# Side-chain swaps in a nanobody against a Thermoplasmata protein

The surface covered by the nanobody combined helical and loop segments with a little strand, and mixed exposed hydrophobic side chains with polar ones. It belonged to a dinitrogenase iron-molybdenum cofactor biosynthesis domain-containing protein from Thermoplasmata, possibly represented here by a single domain. All structures and outcomes described below were computed, and none was measured.

Target sequence: MKVCIPCESPGGPDAAIATPFEETGVLDYYDVHPDGMFEHTSQMRNCGEATCSDPVDAIVGRKVEVVIVTSLSPSSLMRFHNEGVKVLVTDNPSVRATLDLLASGKLQELTMDRFAELGNNKR

Starting nanobody: QVQLVESGGGLVQAGGSLRLSCAASGFTFSDLDFGWYRQAPGKEREFVAAISGRDGSTYYADSVKGRFTISRDNAKNTVYLQMNSLKPEDTAVYYCAVSRRSYWNLGGFFDYWGQGTQVTVSS

Numbering ran sequentially along each chain, without an antibody scheme. Each design was built on and compared with the reference, the best design up to that point, and every swap was in the binder.

## Asp55Thr and Phe110Leu

Asp55 in CDR2 grazed target Ser75 and Arg79, while Phe110 in CDR3 rested on target Met112. Replacing them with threonine and leucine was expected to reduce affinity sharply. No reliable binding mode emerged, so neither swap could be blamed individually.

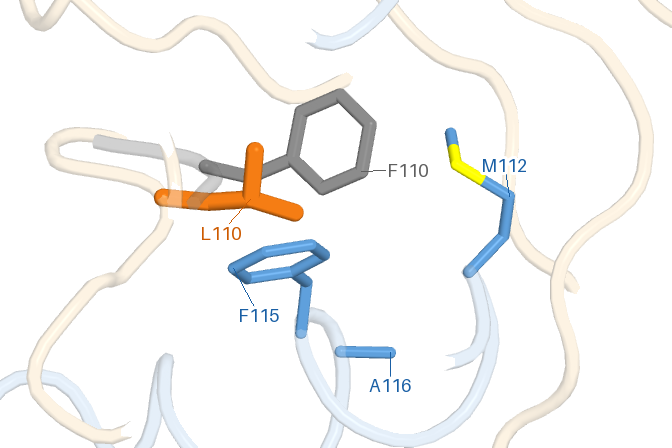
Phe110Leu beside target Met112, Phe115 and Ala116, with the old side chain gray, the new one orange and target residues blue. Here and below, any dashes link polar atoms that lie close in one sampled model; the discussion ignores those that don't recur across predictions.

## Phe109Met and Asp111Tyr

In CDR3, Phe109 lay against target Leu77, Leu110 and Phe115, and Asp111 made a backbone hydrogen bond to target Asn120. With methionine and tyrosine, the modelled interaction got weaker. The binder shifted: Met109 kept Phe115 but moved toward target Leu72, Ser73 and Pro74, Tyr111 lost the hydrogen bond, and CDR2 lost some contact with target Met78. A flexible chain may have anchored the loop less well than a ring.

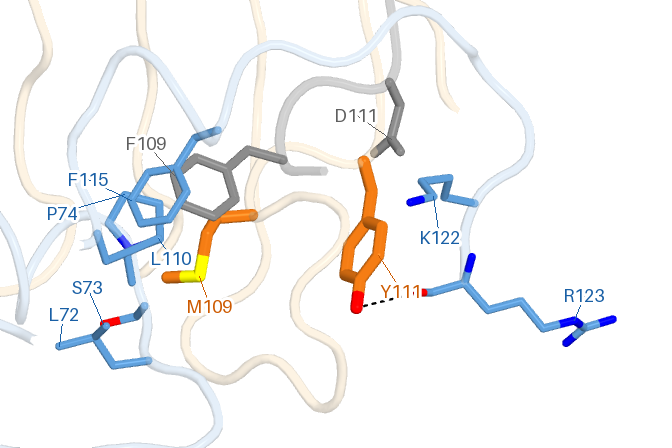
Phe109Met and Asp111Tyr near target Leu72, Pro74, Leu110 and Phe115.

## Asp33Asn and Gly107Arg

Asp33 in CDR1 touched target Pro74, whereas Gly107 in CDR3 had no lasting partner. Introducing asparagine and arginine was predicted to be beneficial, and this design became the reference. Asn33 kept the proline contact and Arg107 only brushed target Phe115, so the contacts explained little. A neutral amide may have been easier to bury beside proline than a carboxylate.

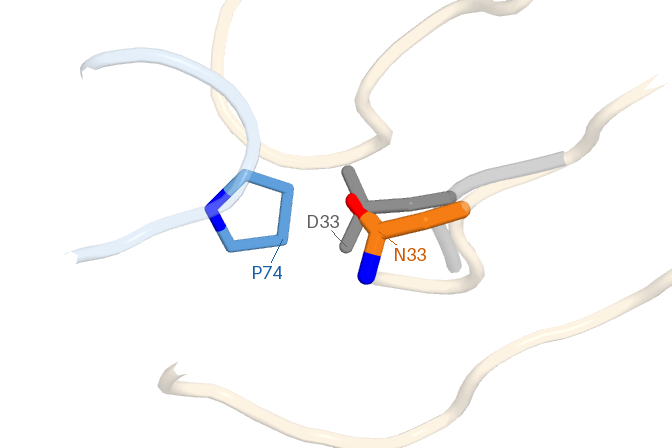
Asp33Asn beside target Pro74.

## Asn33Asp and Ser52Phe

Asn33, next to target Pro74, reverted to aspartate, and Ser52 in CDR2, against target Ser75 and Met78, became phenylalanine. The calculation strongly disfavored the pair. Phe52 reached Pro74 and Met78, but Asp33 scarcely met Pro74, binder Ala50 and Ser57 lost Met78, and binder Thr58 lost its hydrogen bond to target Asn82. The ring probably pushed CDR2 away from the helix.

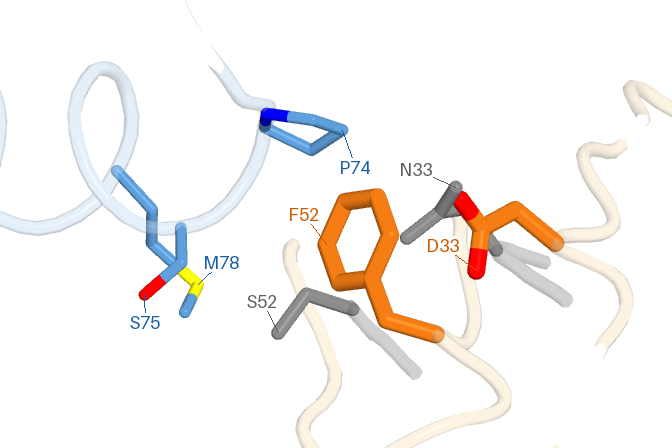
Ser52Phe and Asn33Asp with target Pro74, Ser75 and Met78.

## Ser52Gly and Tyr103Thr

Ser52 contacted target Ser75 and Met78, and Tyr103 in CDR3 spanned target Pro20, Glu22 and Leu72. The glycine and threonine variant was expected to be a weaker binder. Gly52 retained only faint contact, Thr103 no longer reached Glu22, and binder Ser57 left Met78. Both smaller residues likely left surface uncovered.

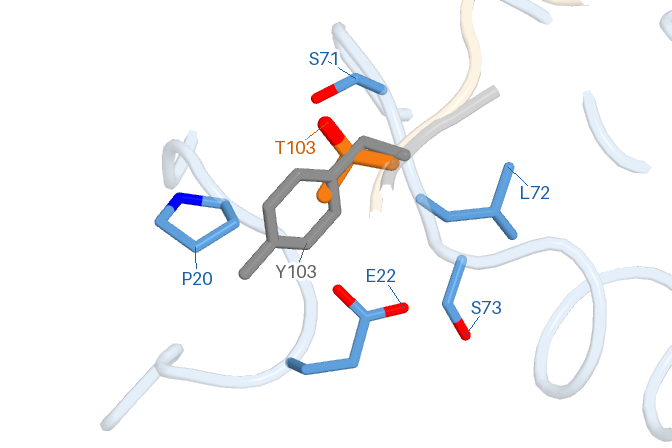
Tyr103Thr near target Pro20, Glu22 and Leu72.

## Phe110Glu and Asp111Glu

Phe110 lay on target Met112, while Asp111 now had no stable partner. Glutamate at both positions was predicted to be highly deleterious. The complex could not be modelled reliably, perhaps partly because a charge had replaced a ring on hydrophobic surface.

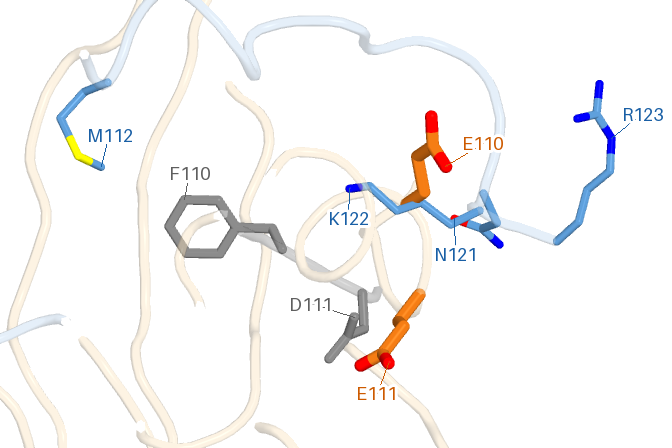
Phe110Glu and Asp111Glu laid onto the earlier design's pose, near target Met112, Lys122 and Arg123.

## Ser52Ile and Tyr103Met

Isoleucine replaced Ser52, beside target Ser75 and Met78, and methionine replaced Tyr103, over target Pro20, Glu22 and Leu72. This was expected to reduce affinity. Ile52 added target Pro74, but binder Ala50 and Ser57 lost Met78, again suggesting crowding. Met103 met target Ser71 and Leu72, abandoning the Pro20 and Glu22 that the ring had covered.

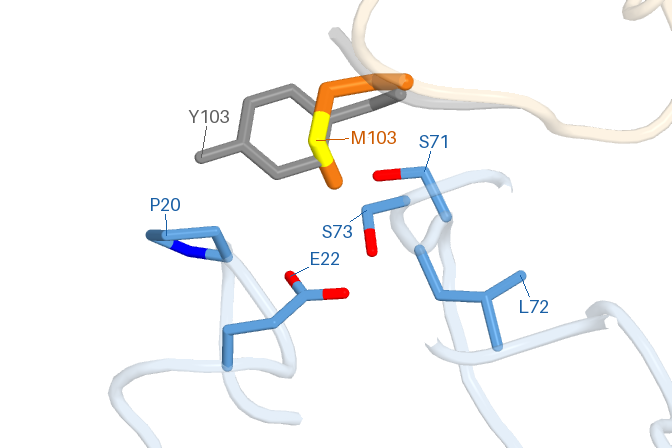
Tyr103Met near target Pro20, Glu22, Ser71 and Leu72.

## Tyr59Glu and Asp111Glu

Tyr59 in CDR2 covered target Met78, His81, Asn82 and Met112, whereas Asp111 lacked steady contact. When both became glutamate, the modelled interaction got much weaker. No dependable pose remained; a carboxylate was probably ill suited to the space between the methionines.

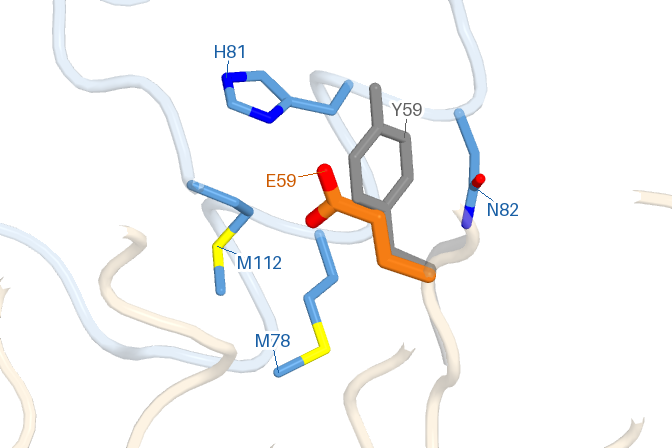
Tyr59Glu laid onto the earlier design's pose, with target Met78, His81, Asn82 and Met112.

## Tyr59Gln and Asp111Asn

Neutral amides replaced Tyr59, on that same methionine-flanked patch, and the unengaged Asp111. The design was expected to be a far weaker binder. Its placement was again uncertain, suggesting that loss of the ring mattered even without added charge.

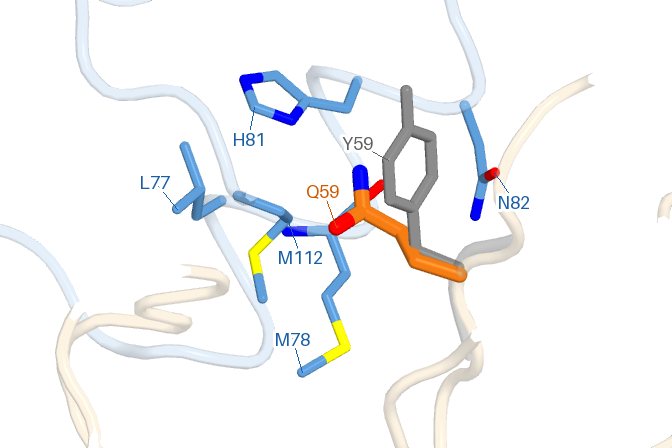
Tyr59Gln laid onto the earlier design's pose, with target Leu77, Met78, His81 and Met112.

## Ser57Thr and Thr58Asn

In CDR2, Ser57 touched target Ser75 and Met78, and Thr58 formed a backbone hydrogen bond to target Asn82. Threonine and asparagine, respectively, were favored by the calculation, and both entered the reference. Thr57 kept those contacts and added a hydrogen bond to Ser75, while Asn58 preserved the backbone bond. Binder Trp104 and Phe110 gained target Phe115, although Ser52 lost Met78. Threonine's branching may have oriented its hydroxyl, but neither swap was tested alone.

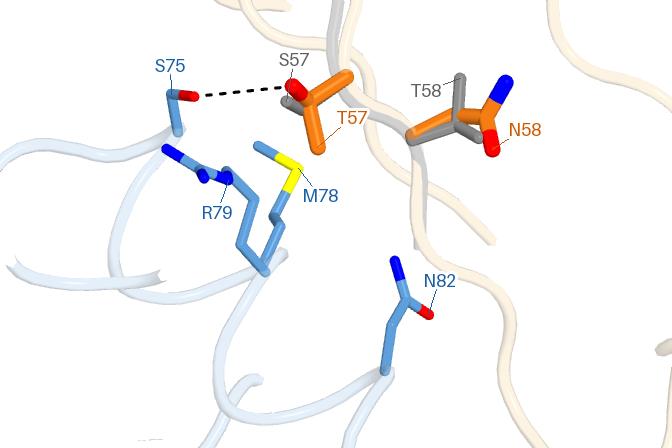
Ser57Thr and Thr58Asn with target Ser75, Met78, Arg79 and Asn82.

## Trp104Glu and Arg107His

Trp104 in CDR3 made a backbone hydrogen bond with target Leu72 and nestled against target Pro74, Leu77, Met112 and Phe115; Arg107 merely skimmed target Leu118. Glutamate and histidine were expected to reduce affinity greatly. No credible pose was found, most plausibly because a charged group could not replace the indole among these nonpolar residues.

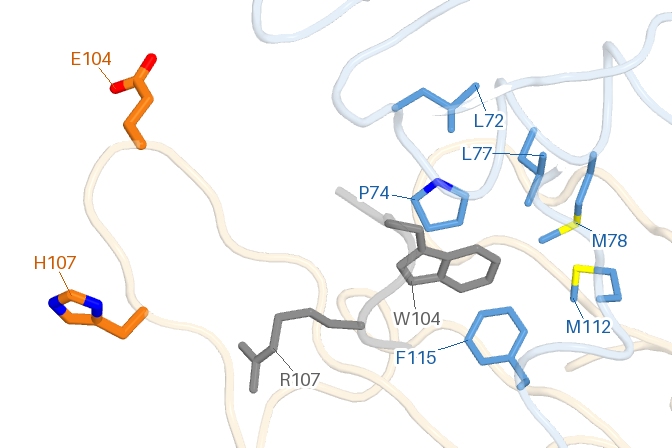
Trp104Glu and Arg107His laid onto the earlier design's pose, with target Leu72, Pro74, Leu77 and Met112.

## Tyr59Thr and Gly108Arg

Tyr59 still covered target Met78, His81, Asn82 and Met112, and Gly108 in CDR3 lightly touched target Phe115 and Leu118. Swapping in threonine and arginine was predicted to be severely deleterious. The binding mode was unresolved, as with earlier nonaromatic residues at position 59, though arginine's bulk could also have interfered.

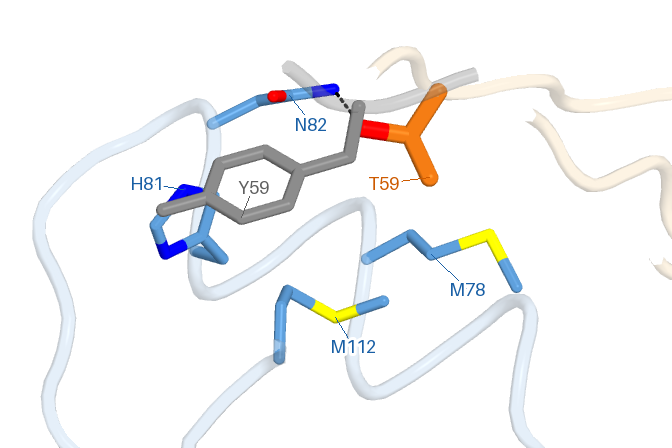
Tyr59Thr with target Met78, His81, Asn82 and Met112.

## Tyr59Phe and Phe110Glu

Tyr59, on the same patch, became phenylalanine, and Phe110, against target Met112 and Phe115, became glutamate. The modelled interaction got weaker. Phe59 retained all of tyrosine's partners, whereas Glu110 held none. This pointed to position 110 as the likelier cost and suggested that the ring at 59 mattered more than its hydroxyl.

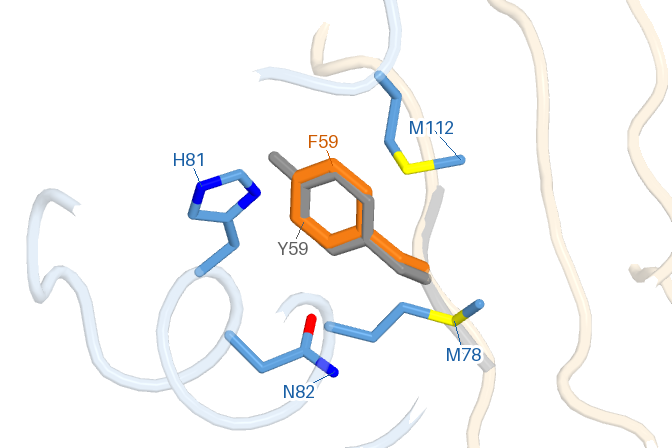
Tyr59Phe with target Met78, His81, Asn82 and Met112.

## Asp55Trp and Thr57Ser

Asp55 and Thr57 both hydrogen-bonded to target Ser75, and Thr57 also touched target Met78. Tryptophan and serine were strongly disfavored by the calculation. The binder could not be placed with confidence. Because earlier references had accommodated Ser57, the bulky replacement of Asp55 was the likelier cause.

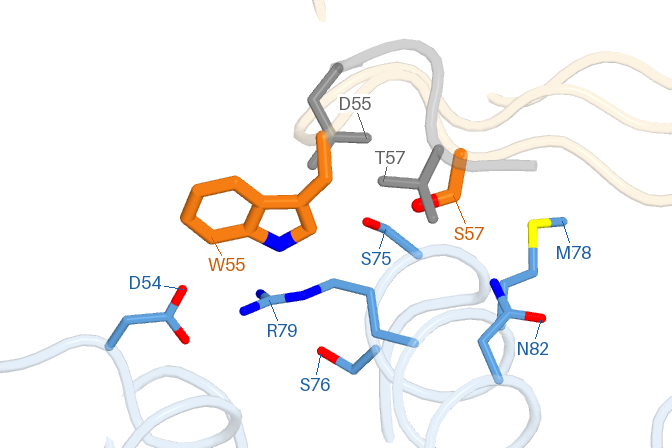
Asp55Trp and Thr57Ser near target Ser75, Ser76, Met78 and Arg79.

## Ser52Thr and Asn105Phe

Ser52 rested on target Ser75, and Asn105 in CDR3 on target Ser71. With threonine and phenylalanine, the design was expected to be a weaker binder. Thr52 added target Pro74 and Met78, while Phe105 still met only Ser71. The contacts did not explain the loss, although the ring had found no hydrophobic partner.

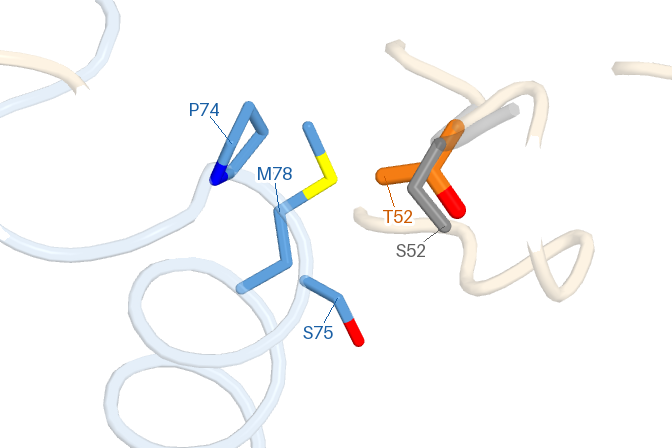
Ser52Thr with target Pro74, Ser75 and Met78.

## Asn105Gly and Leu106Ala

Asn105 touched target Ser71, and Leu106 lay against target Val89, Gln108 and Arg114. Trimming them to glycine and alanine was expected to enhance affinity, and both swaps were kept. Gly105 made only glancing contacts, and Ala106 retained Val89. Elsewhere, binder Arg45 gained a salt bridge to target Glu117, Tyr37 reached target Met112 and Arg101 reached target Leu118, while Trp104 lost target Phe115 and some framework contacts lapsed. Less bulk may have let CDR3 and the framework settle differently.

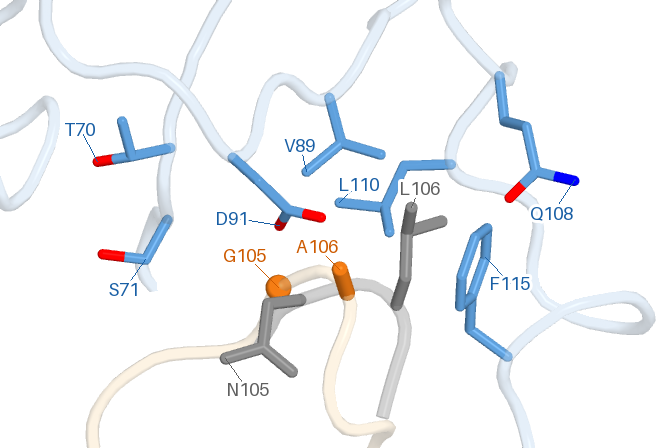
Asn105Gly and Leu106Ala near target Thr70, Ser71, Val89 and Gln108.

## The resulting nanobody

The best design carried Asp33Asn, Ser57Thr, Thr58Asn, Asn105Gly, Leu106Ala and Gly107Arg. It was expected to be a much stronger binder than the starting nanobody, and its interface was modelled with confidence.

Final sequence: QVQLVESGGGLVQAGGSLRLSCAASGFTFSDLNFGWYRQAPGKEREFVAAISGRDGTNYYADSVKGRFTISRDNAKNTVYLQMNSLKPEDTAVYYCAVSRRSYWGARGFFDYWGQGTQVTVSS

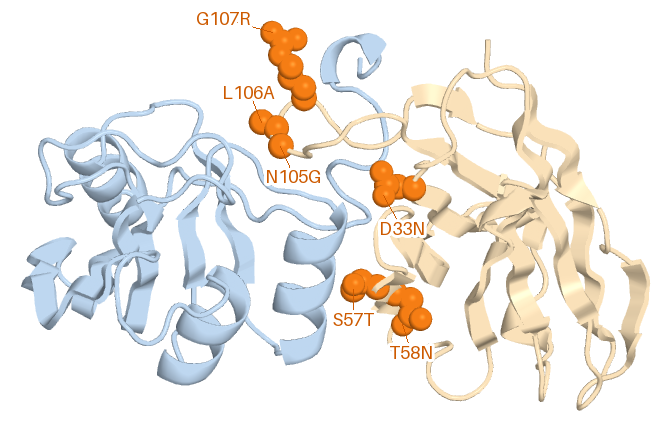
The final complex, with the target pale blue, the binder pale orange and side chains that differ from the start as orange spheres.

## What the target wanted

The predictions favored aromatic cover for the target's hydrophobic surface: binder Tyr59 over Met78, His81 and Met112; Trp104 over Pro74, Leu77 and Met112; Phe109 over Leu77, Leu110 and Phe115; Phe110 over Met112; and Tyr103 over Pro20, Glu22 and Leu72. Backbone hydrogen bonds from binder Trp104, Arg107, Phe109 and Phe110 supported this core in the final model, alongside the framework's salt bridge to target Glu117.

Around target Pro74 and Ser75, the calculation favored designs with compact polar residues, namely binder Asn33, Ser52, Asp55 and Thr57. It also favored small residues at binder positions 105 and 106, near target Ser71 and Val89.

The changes to avoid, by these predictions, were removal of the aromatic rings, acidic groups on the hydrophobic core, and either enlarging or removing the side chain at binder position 52. Because swaps always came in pairs, each single-position preference remained an inference.